Fitting an antibody to a helix and loop of aspartate ammonia-lyase

How does an antibody grip a surface whose greasy patches are small and hemmed in by charge? This site on aspartate ammonia-lyase from Bacillota offers helical alanines, an isoleucine and a leucine, flanked by basic side chains and a glycine-rich loop carrying acidic ones. A binder has to cover the nonpolar parts without leaving charged groups short of water or a partner.

Target sequence: MSQQKLERSESDSIGTKSVPRDAYYGVQSLRAFENFHITGQTTHPTMIRSLAYIKKACALANGRAGALKPASAKAIEAACDRILAGEYLDQFIQDPIQGGAGTSLNMNANEVIANIAIEILGGEKGDYSLIHPNDEVNRGQSTNDVIPTAGKLTVLFLLEDLYKSLRSLKEAFARKGVEFDSILKMGRTQLQDAVPM

Starting antibody Fv: VH: EVQLQESGPGLVQPSQSLSITCTVSGFSLTNYVQHWVRQSPGKGLEWLGVIYPEDIDYYNAAFISRLSISKDNSKSQVFFKMNSLQTNDTAIYFCVRQEDKTRGLAYWGQGTLVTVSA VL: DVLMTQTPLSLPVSLGDQASISCRSSQTSPNGNSKRKLEWYLQKPGQSPKLLIYKVSNLYSGVPDRFSGSGSGTDFTLKISRVEAADLGVYYCFQRHGLIFTFGGGTKLEIK

Structure prediction before any mutation:
Amino acid sequence: MSQQKLERSESDSIGTKSVPRDAYYGVQSLRAFENFHITGQTTHPTMIRSLAYIKKACALANGRAGALKPASAKAIEAACDRILAGEYLDQFIQDPIQGGAGTSLNMNANEVIANIAIEILGGEKGDYSLIHPNDEVNRGQSTNDVIPTAGKLTVLFLLEDLYKSLRSLKEAFARKGVEFDSILKMGRTQLQDAVPM
Amino acid sequence: EVQLQESGPGLVQPSQSLSITCTVSGFSLTNYVQHWVRQSPGKGLEWLGVIYPEDIDYYNAAFISRLSISKDNSKSQVFFKMNSLQTNDTAIYFCVRQEDKTRGLAYWGQGTLVTVSA
Amino acid sequence: DVLMTQTPLSLPVSLGDQASISCRSSQTSPNGNSKRKLEWYLQKPGQSPKLLIYKVSNLYSGVPDRFSGSGSGTDFTLKISRVEAADLGVYYCFQRHGLIFTFGGGTKLEIK
């Protein structure tokens, strides 16, 4: 029987709290999850993708500006790339309907990205001395900028998918129109044959 | 069996570049962190830099302007290049594999002596 | 820049004595940064360094239990309860904390 701990301890400005050992989200995300239970659903995958793009761009900018160590910026970028590849989507635990202007979703992204980046650098989840979700992943960022931008990107990404589906439907209607036109031509031929010319 | 073997030039003239190749076996470079450490009579052991499986490199601040570390996963080789050598760069250079996330530098090569002399 | 200061530089002992080696980090952290990845290495003449202790106090596989590590904050100690001939050589502390990787200057353990 394994006797390994099932939880790890994390601290924030409020205090220390236990988080599931294998979770990539952290204490702030867990507190928010416990407080917001409106739909019982989690964050839409396209919204997660949008957040990953924004956080990657910020890490690049911060690295180039010297606000992050190069290794930290590269690790955050690589973490974002894993999320963009479809990994860790189950670690975004916030309800899509929230009372708090998206702060909890931003914190969720910061913590998941930090913990992936920590592991990329050979560290253990929760070792925020290596990559810090607030001081490094979120550096130079405000929820009031990040969340609306992510929302706009999400709409743009979904519009692309909608447009592709609409084009496919248009082509399907065109194909059925040709098939239906053949049926109508057969019917019109039968009607013309019955009409004295 | 984990093995690391450094291959370097032995003698280098001042202001020239140093290239060392570390050939590894018994593990994949896609899974393990690699460090470079040197040992000189004046300073003992000195950590020089690291390359992570994701090809993220990081260097001792004193060497960042003249040191690069890279690897070729398919050849199981790690590459160390240092420019502008001076006589105080004379040292034994080690290729080192980190054990895991929490344990330290458990696997060391035998080291290669590099002498910088006119 | 982080400095790791070891004392003493040379430690002469008789076989069977207890030995104690200190390592101090110049990197201050609030209230005992116990998450430092502080390690101890032994290098015997003509050999590569060997890992003895990781995360301050954990013995690496195959290391005899006469070795022990302790410490917190900026001050760390390696103790050898009964020195044997096989323990002679140079001991180095090494800090891995965040992206800080620094060796101490070394302590030579030698016979009186």
């Amino acid at each position: 029987m394994s006797q390994q701990k099932l939880e790890r301890s994390e601290s924030d400005s409020i205090g220390t709290k236990s988080v599931p050992r294998d979770a990539y989200y952290g204490v702030q995300s867990l507190r928010a999850f416990e407080n917001f239970h409106i739909t019982g659903q989690t964050t839409h995958p396209t919204m997660i993708r949008s957040l990953a793009y924004i956080k990657k761009a910020c890490a690049l900018a911060n690295g180039r500006a010297g606000a992050l160590k190069p290794a930290s910026a590269k690790a955050i970028e690589a973490a974002c790339d894993r999320i963009l590849a479809g990994e860790y989507l189950d670690q975004f635990i916030q309800d899509p309907i929230q009372g708090g202007a998206g702060t909890s979703l931003n914190m969720n992204a910061n913590e998941v990205i930090a913990n992936i980046a920590i592991e990329i650098l050979g560290g253990e989840k929760g070792d925020y001395s290596l990559i810090h979700p607030n001081d490094e992943v979120n550096r130079g960022q405000s929820t009031n900028d990040v969340i609306p931008t992510a929302g706009k990107l999400t709409v743009l990404f979904l519009l692309e998918d909608l447009y592709k589906s609409l084009r496919s439907l248009k082509e399907a209607f065109a194909r059925k129109g040709v098939e239906f036109d053949s049926i109508l031509k057969m019917g019109r031929t039968q009607l013309q044959d019955a009409v004295p010319m | 069996e984990v093995q690391l073997q450094e291959s370097g030039p032995g003698l280098v003239q001042p202001s020239q570049s140093l290239s060392i190749t570390c050939t590894v076996s018994g593990f994949s470079l896609t899974n393990y962190v690699q460090h470079w450490v040197r040992q000189s009579p004046g300073k003992g052991l000195e950590w020089l830099g690291v390359i992570y499986p994701e090809d993220i490199d990081y260097y001792n601040a004193a060497f960042i302007s003249r040191l690069s570390i890279s690897k070729d996963n398919s050849k199981s080789q790690v590459f160390f290049k240092m420019n502008s050598l001076q006589t105080n760069d004379t040292a034994i250079y080690f290729c080192v594999r980190q054990e895991d996330k929490t344990r330290g530098l458990a696997y060391w090569g035998q080291g290669t002596l590099v002498t910088v002399s006119a | 820049d982080v400095l790791m200061t070891q004392t003493p530089l040379s430690l002469p002992v008789s076989l069977g004595d207890q030995a104690s080696i200190s390592c101090r980090s110049s990197q201050t952290s609030p209230n005992g940064n116990s998450k430092r990845k502080l390690e101890w290495y032994l290098q015997k003449p003509g050999q590569s360094p060997k890992l003895l202790i990781y995360k301050v106090s954990n013995l690496y596989s195959g290391v005899p239990d006469r070795f022990s590590g302790s410490g917190s904050g900026t001050d760390f100690t390696l103790k050898i309860s009964r020195v044997e001939a096989a323990d002679l050589g140079v001991y180095y502390c090494f800090q891995r904390h965040g992206l800080i990787f620094t060796f101490g200057g070394g302590t030579k353990l030698e016979i009186k």

Numbering runs sequentially along each chain, and antibody residues are marked heavy or light. All structures and outcomes here are computed predictions, so experiments might disagree.

At the start, heavy Tyr52 rests on target Leu121, and heavy Ile56 covers target Ala71, Lys74 and Ala75. Heavy Glu54 and Asp57 form salt bridges with target Arg82 and Lys74, respectively. Each variant is built from and compared with the best design so far, called the reference.

1. Is heavy Tyr58Glu + light Asn31Tyr a favourable change for binding? Result: yes, predicted favourable. In CDR-L1, light Asn31 has no steady partner, whereas the larger tyrosine reaches target Tyr128, Ser129 and His132, hydrogen bonding to the histidine. Heavy position 58 touches target Ala71 either way, and light Lys35 gains a hydrogen bond to the target Gly126 backbone. Neither swap is tested alone, and both enter the reference.

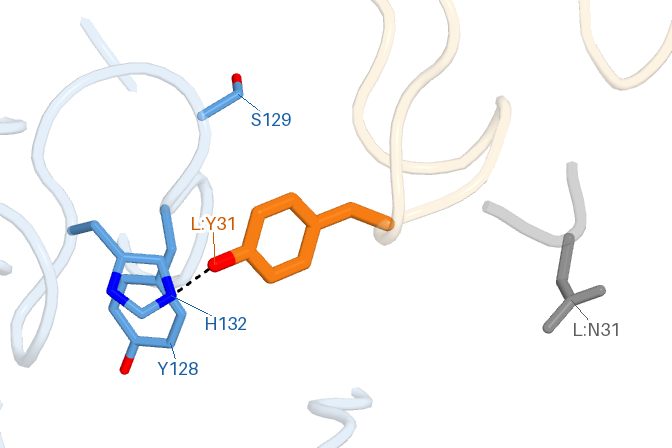
Light Asn31Tyr by target Tyr128, Ser129 and His132, with the old binder laid onto the new pose, the old side chain gray, the new one orange and the target blue. Only one of the repeated predictions is pictured each time, with dashes for its possible hydrogen bonds; the discussion ignores those that don't recur across predictions.

2. Is heavy Tyr52Phe a gain or a loss? Result: seemingly a wash in the model, so the reference stays. This CDR-H2 ring lies against target Leu121 with or without its hydroxyl, which appears dispensable. Elsewhere, heavy Lys101 loses its salt bridge to target Glu119, and heavy Arg103 takes over its contact with target Gly122 and Gly123.

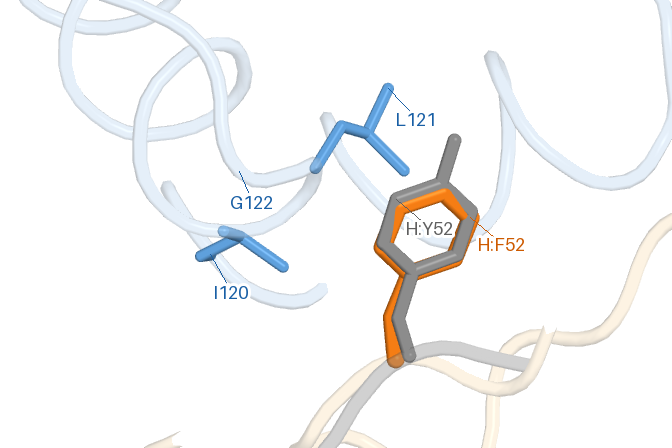
Heavy Tyr52Phe beside target Ile120, Leu121 and Gly122.

3. Is heavy Tyr52Leu + heavy Lys101Leu likely to harm binding? Result: yes, the predicted harm is large, and the pair is dropped. Heavy position 52 moves from target Leu121 to Ile120. In CDR-H3, leucine cannot keep the lysine's salt bridge to target Glu119 and finds no lasting contact. The whole pose shifts. Since variant 2 loses that bridge harmlessly, the missing ring is a plausible cause, though it is not isolated.

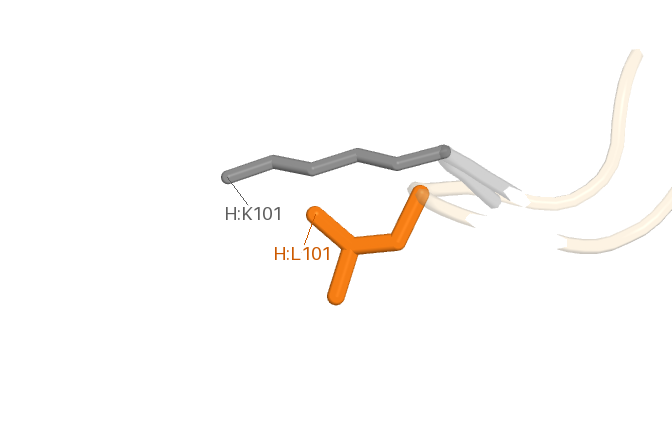
Heavy Lys101Leu, with the old binder laid onto the new pose and no target residue near enough to draw.

4. Does heavy Lys101Tyr favour binding? Result: yes, it is modelled as favourable and joins the reference. Tyrosine gives up the bridge to target Glu119 but keeps Gly122 and Gly123, extends over Glu124, Asp127 and Leu130, and hydrogen bonds to Asp127. A broad ring with a polar tip seems to suit this loop, even though heavy Thr102 leaves target Glu124 and light Lys35 loses its hydrogen bond.

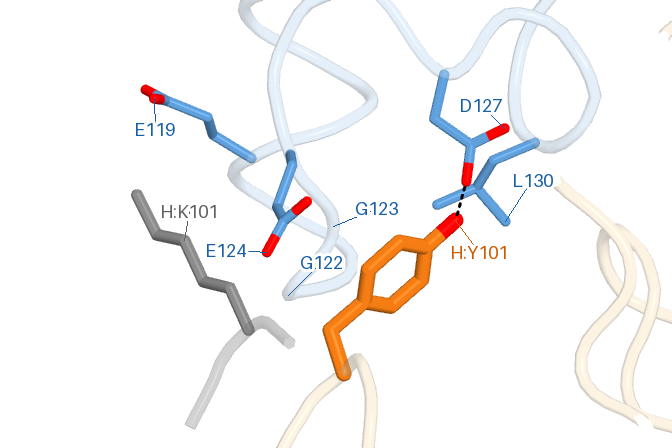
Heavy Lys101Tyr with target Glu119, Gly122, Gly123, Glu124, Asp127 and Leu130.

5. Would heavy Glu54Asp + light Lys35Pro be a gain or a loss? Result: a large predicted loss, so neither is kept. The shorter acid still reaches target Arg82 and Ile120. Proline settles against target Asp127, where the lysine only grazed the loop, while heavy Tyr101 loses its hold on target Glu124 and Asp127. Proline's rigid backbone may reshape CDR-L1, but the pair leaves the cause open.

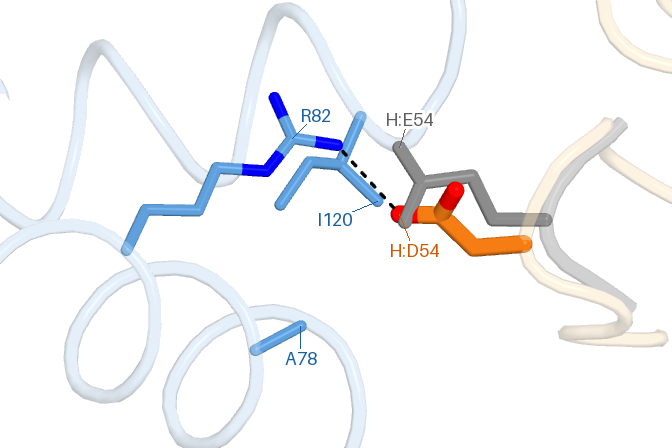
Heavy Glu54Asp near target Ala78, Arg82 and Ile120.

6. Is heavy Tyr52Phe + heavy Ile56Met likely to be harmful? Result: yes, severely so in the prediction, and the reference stands. These positions previously cover target Leu121, Ala71, Lys74 and Ala75, but the variant cannot be placed reliably, so there are no new contacts to read. Phenylalanine alone is tolerated in variant 2, which casts suspicion on the long, flexible methionine.

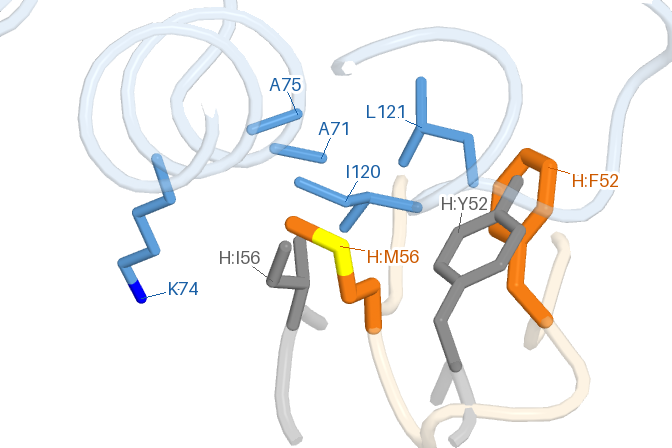
Heavy Tyr52Phe + heavy Ile56Met with target Ala71, Lys74, Ala75, Ile120 and Leu121.

7. Is heavy Pro53Leu + heavy Glu58Asn a favourable change? Result: yes, computed to be favourable, and both swaps are carried forward. Proline has no stable contact, whereas heavy Leu53 leans on target Ile120 and forms a hydrogen bond with it, backbone to backbone. The amide hydrogen that proline lacks may make this possible. Heavy Asn58 only brushes target Ala71, surrendering the bridge that glutamate by now makes to target Lys69. Heavy Gln98 bonds to the target Gly122 backbone and light Lys55 pairs with target Glu124, while heavy Tyr101 loses its bond to target Asp127. The credit belongs to the pair.

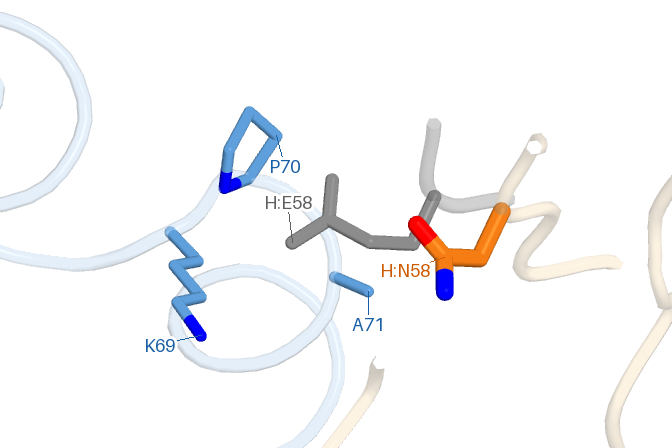
Heavy Glu58Asn beside target Lys69, Pro70 and Ala71.

8. Does heavy Tyr52Phe + light Arg36Ile bring a gain or a loss? Result: neither, by prediction, and the reference is unchanged. The ring again stays on target Leu121, and light position 36 makes no steady contact in either form. New contacts from light Arg96 and Leu99 to target Leu121 may offset the lost bridge between heavy Asp57 and target Lys74.

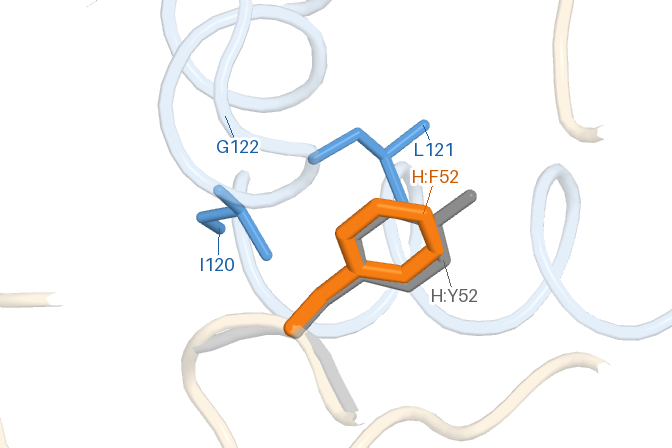
Heavy Tyr52Phe with target Ile120, Leu121 and Gly122.

9. Should heavy Glu54Asp + heavy Ile56Val harm binding? Result: no, it is expected to be neutral, and is not adopted. Aspartate keeps target Arg82 and Ile120 but leaves Ala78, while valine keeps target Lys74 and Ala75 and trades Ala71 for Ile120. Heavy Tyr101 regains its bond to target Asp127 as light Lys37 and Lys55 lose their salt bridges. Aspartate's tolerance here points further toward proline as the trouble in variant 5.

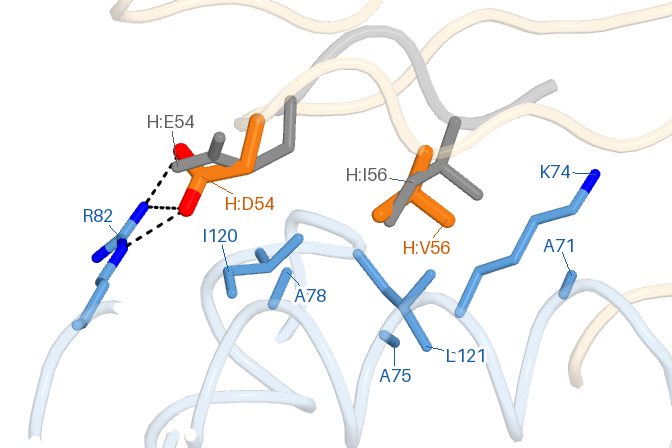
Heavy Glu54Asp + heavy Ile56Val among target Ala71, Lys74, Ala75, Ala78, Arg82 and Ile120.

10. Is heavy Leu53Tyr + light Gly98Leu favourable? Result: neutral in the model, so the reference holds. Tyrosine preserves the backbone bond to target Ile120 and also reaches Gly122. In CDR-L3, where glycine skims target Ser129 and Leu130, leucine meets Ser129 and makes a backbone hydrogen bond with target Lys69. Losses elsewhere, including the bridge from light Lys55 to target Glu124, may cancel these additions.

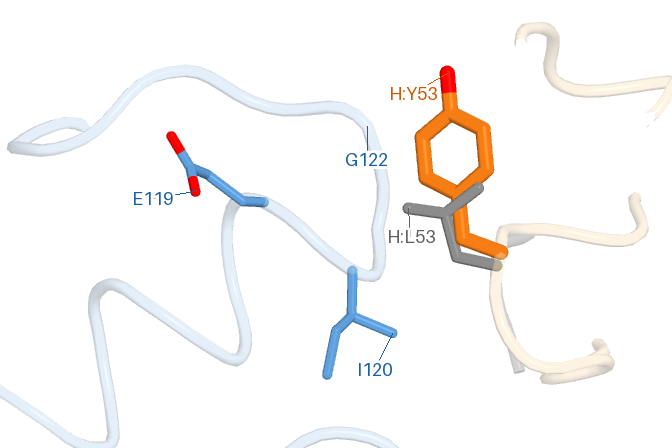
Heavy Leu53Tyr beside target Glu119, Ile120 and Gly122.

11. Is light Leu99Glu + light Ile100Trp a gain or a loss? Result: a large computed loss, and both are discarded. Light Leu99 covers target Lys69 and Ala71, while glutamate keeps Lys69, leaves Ala71 and hydrogen bonds to target Ser72. Tryptophan replaces a residue with no steady contact and merely grazes target Lys69. Partly burying a charge or crowding CDR-L3 could each be responsible.

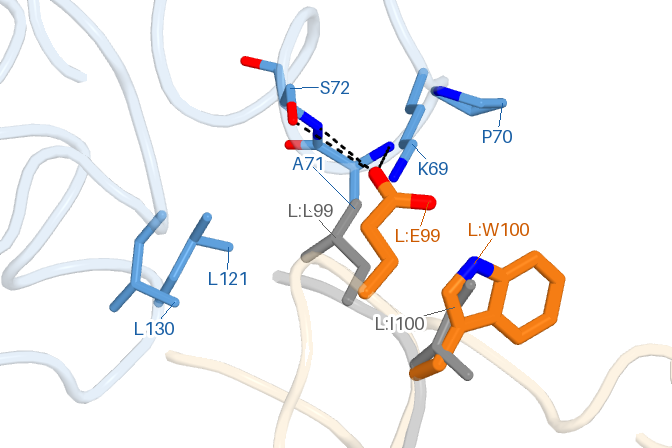
Light Leu99Glu + light Ile100Trp with target Lys69, Pro70, Ala71, Ser72, Leu121 and Leu130.

12. Is heavy Ile56Thr + light Leu99Gln likely to hurt? Result: yes, the predicted damage is large, and the reference remains. Both original side chains are nonpolar and meet at target Ala71. With polar replacements, no trustworthy arrangement of the complex emerges. Losing the hydrophobic cover over this helix is a reasonable explanation, although the blame cannot be divided.

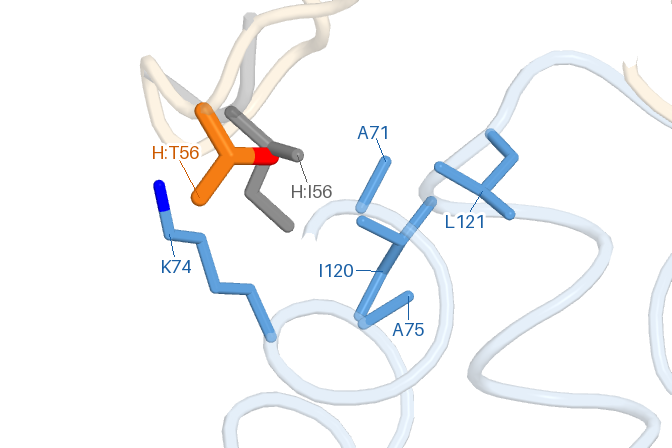
Heavy Ile56Thr, laid onto the earlier design's pose, with target Ala71, Lys74, Ala75, Ile120 and Leu121.

13. Is heavy Ile56Val favourable on its own? Result: no, predicted unfavourable, so isoleucine stays. Valine retains target Ala71, Lys74 and Ala75 and adds Ile120, but light Lys37 and Lys55 lose their bridges to target Asp127 and Glu124. The smaller side chain may seat the antibody differently. Variant 9 has the same losses yet comes out neutral, a difference the contacts do not explain.

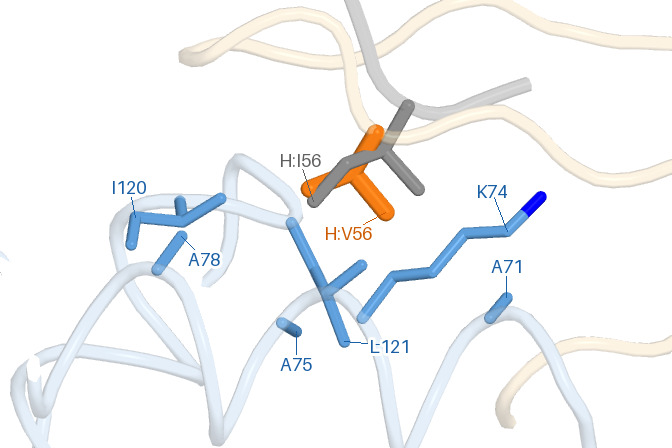
Heavy Ile56Val with target Ala71, Lys74, Ala75, Ala78, Ile120 and Leu121.

14. Would heavy Arg103Asn count as a gain or a loss? Result: a predicted wash, and arginine is retained. This CDR-H3 position exchanges contact with target Glu124 for a hydrogen bond to the target Gly122 backbone. The two seem to be of similar value, suggesting that a positive charge is optional here.

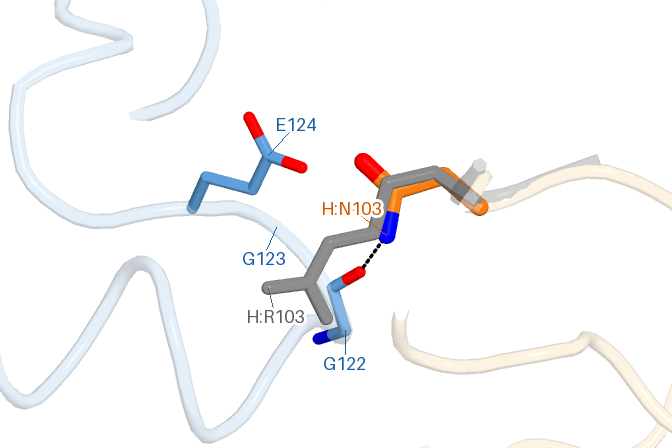
Heavy Arg103Asn beside target Gly122, Gly123 and Glu124.

15. Is light Gly98Asn likely to be harmful? Result: yes, modelled as harmful, so glycine stays. Asparagine replaces glancing contact with target Ser129 and Leu130 by hydrogen bonding to target Lys69, while light Lys55 loses target Glu124. The new bonding may not repay the cost of stripping water from the amide. Size alone is a poor explanation, since leucine is tolerated here in variant 10.

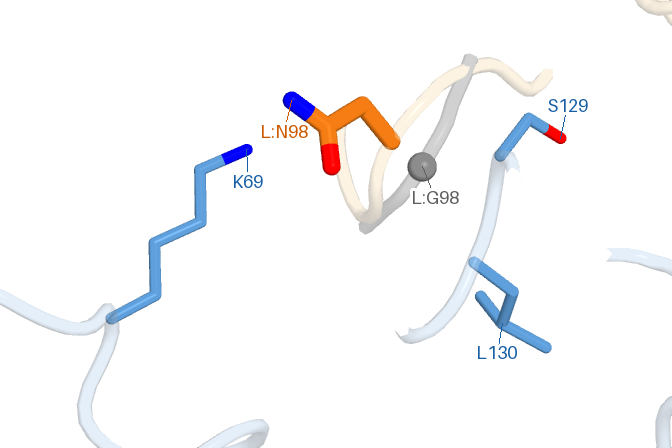
Light Gly98Asn near target Lys69, Ser129 and Leu130.

The best design is variant 7, predicted to bind far better than the start. It carries heavy Pro53Leu + heavy Tyr58Asn + heavy Lys101Tyr + light Asn31Tyr, and its interface is modelled with confidence.

Final sequence: VH: EVQLQESGPGLVQPSQSLSITCTVSGFSLTNYVQHWVRQSPGKGLEWLGVIYLEDIDNYNAAFISRLSISKDNSKSQVFFKMNSLQTNDTAIYFCVRQEDYTRGLAYWGQGTLVTVSA VL: DVLMTQTPLSLPVSLGDQASISCRSSQTSPYGNSKRKLEWYLQKPGQSPKLLIYKVSNLYSGVPDRFSGSGSGTDFTLKISRVEAADLGVYYCFQRHGLIFTFGGGTKLEIK

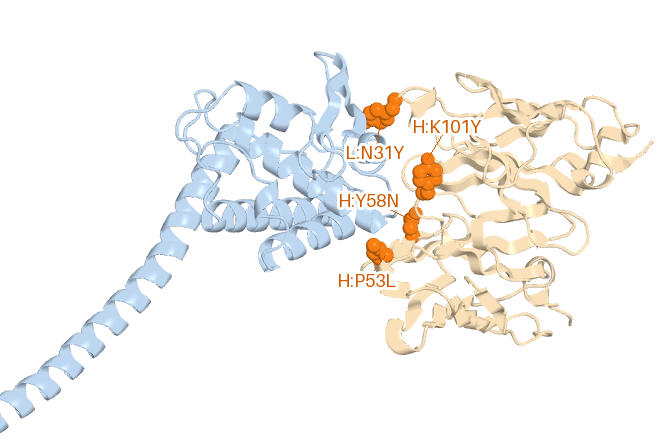
The whole final complex, with the target pale blue, the binder pale orange and side chains that differ from the start as orange spheres.

What does this target want? The predictions favour nonpolar cover for its helices: isoleucine at heavy 56 and leucine at light 99 around target Ala71, and an aromatic ring at heavy 52 on target Leu121. At heavy 53, either leucine or tyrosine supports the backbone bond to target Ile120.

Around that core, the favoured design matches charges. Heavy Glu54 and Asp57 face target Arg82 and Lys74, while light Lys37 and Lys55 face target Asp127 and Glu124. Heavy Gln98 bonds to the target loop's backbone, and light Tyr31 rests on target Ser129. Tyrosine at heavy 101 improves predicted binding when introduced, although it is not among the final steady contacts.

The predictions argue against trimming heavy Ile56 alone or putting asparagine at light 98. With less certainty, because the swaps come in pairs, they also discourage methionine at heavy 56, polar residues at heavy 56 or light 99, tryptophan at light 100, proline at light 35, and leucines at heavy 52 and 101.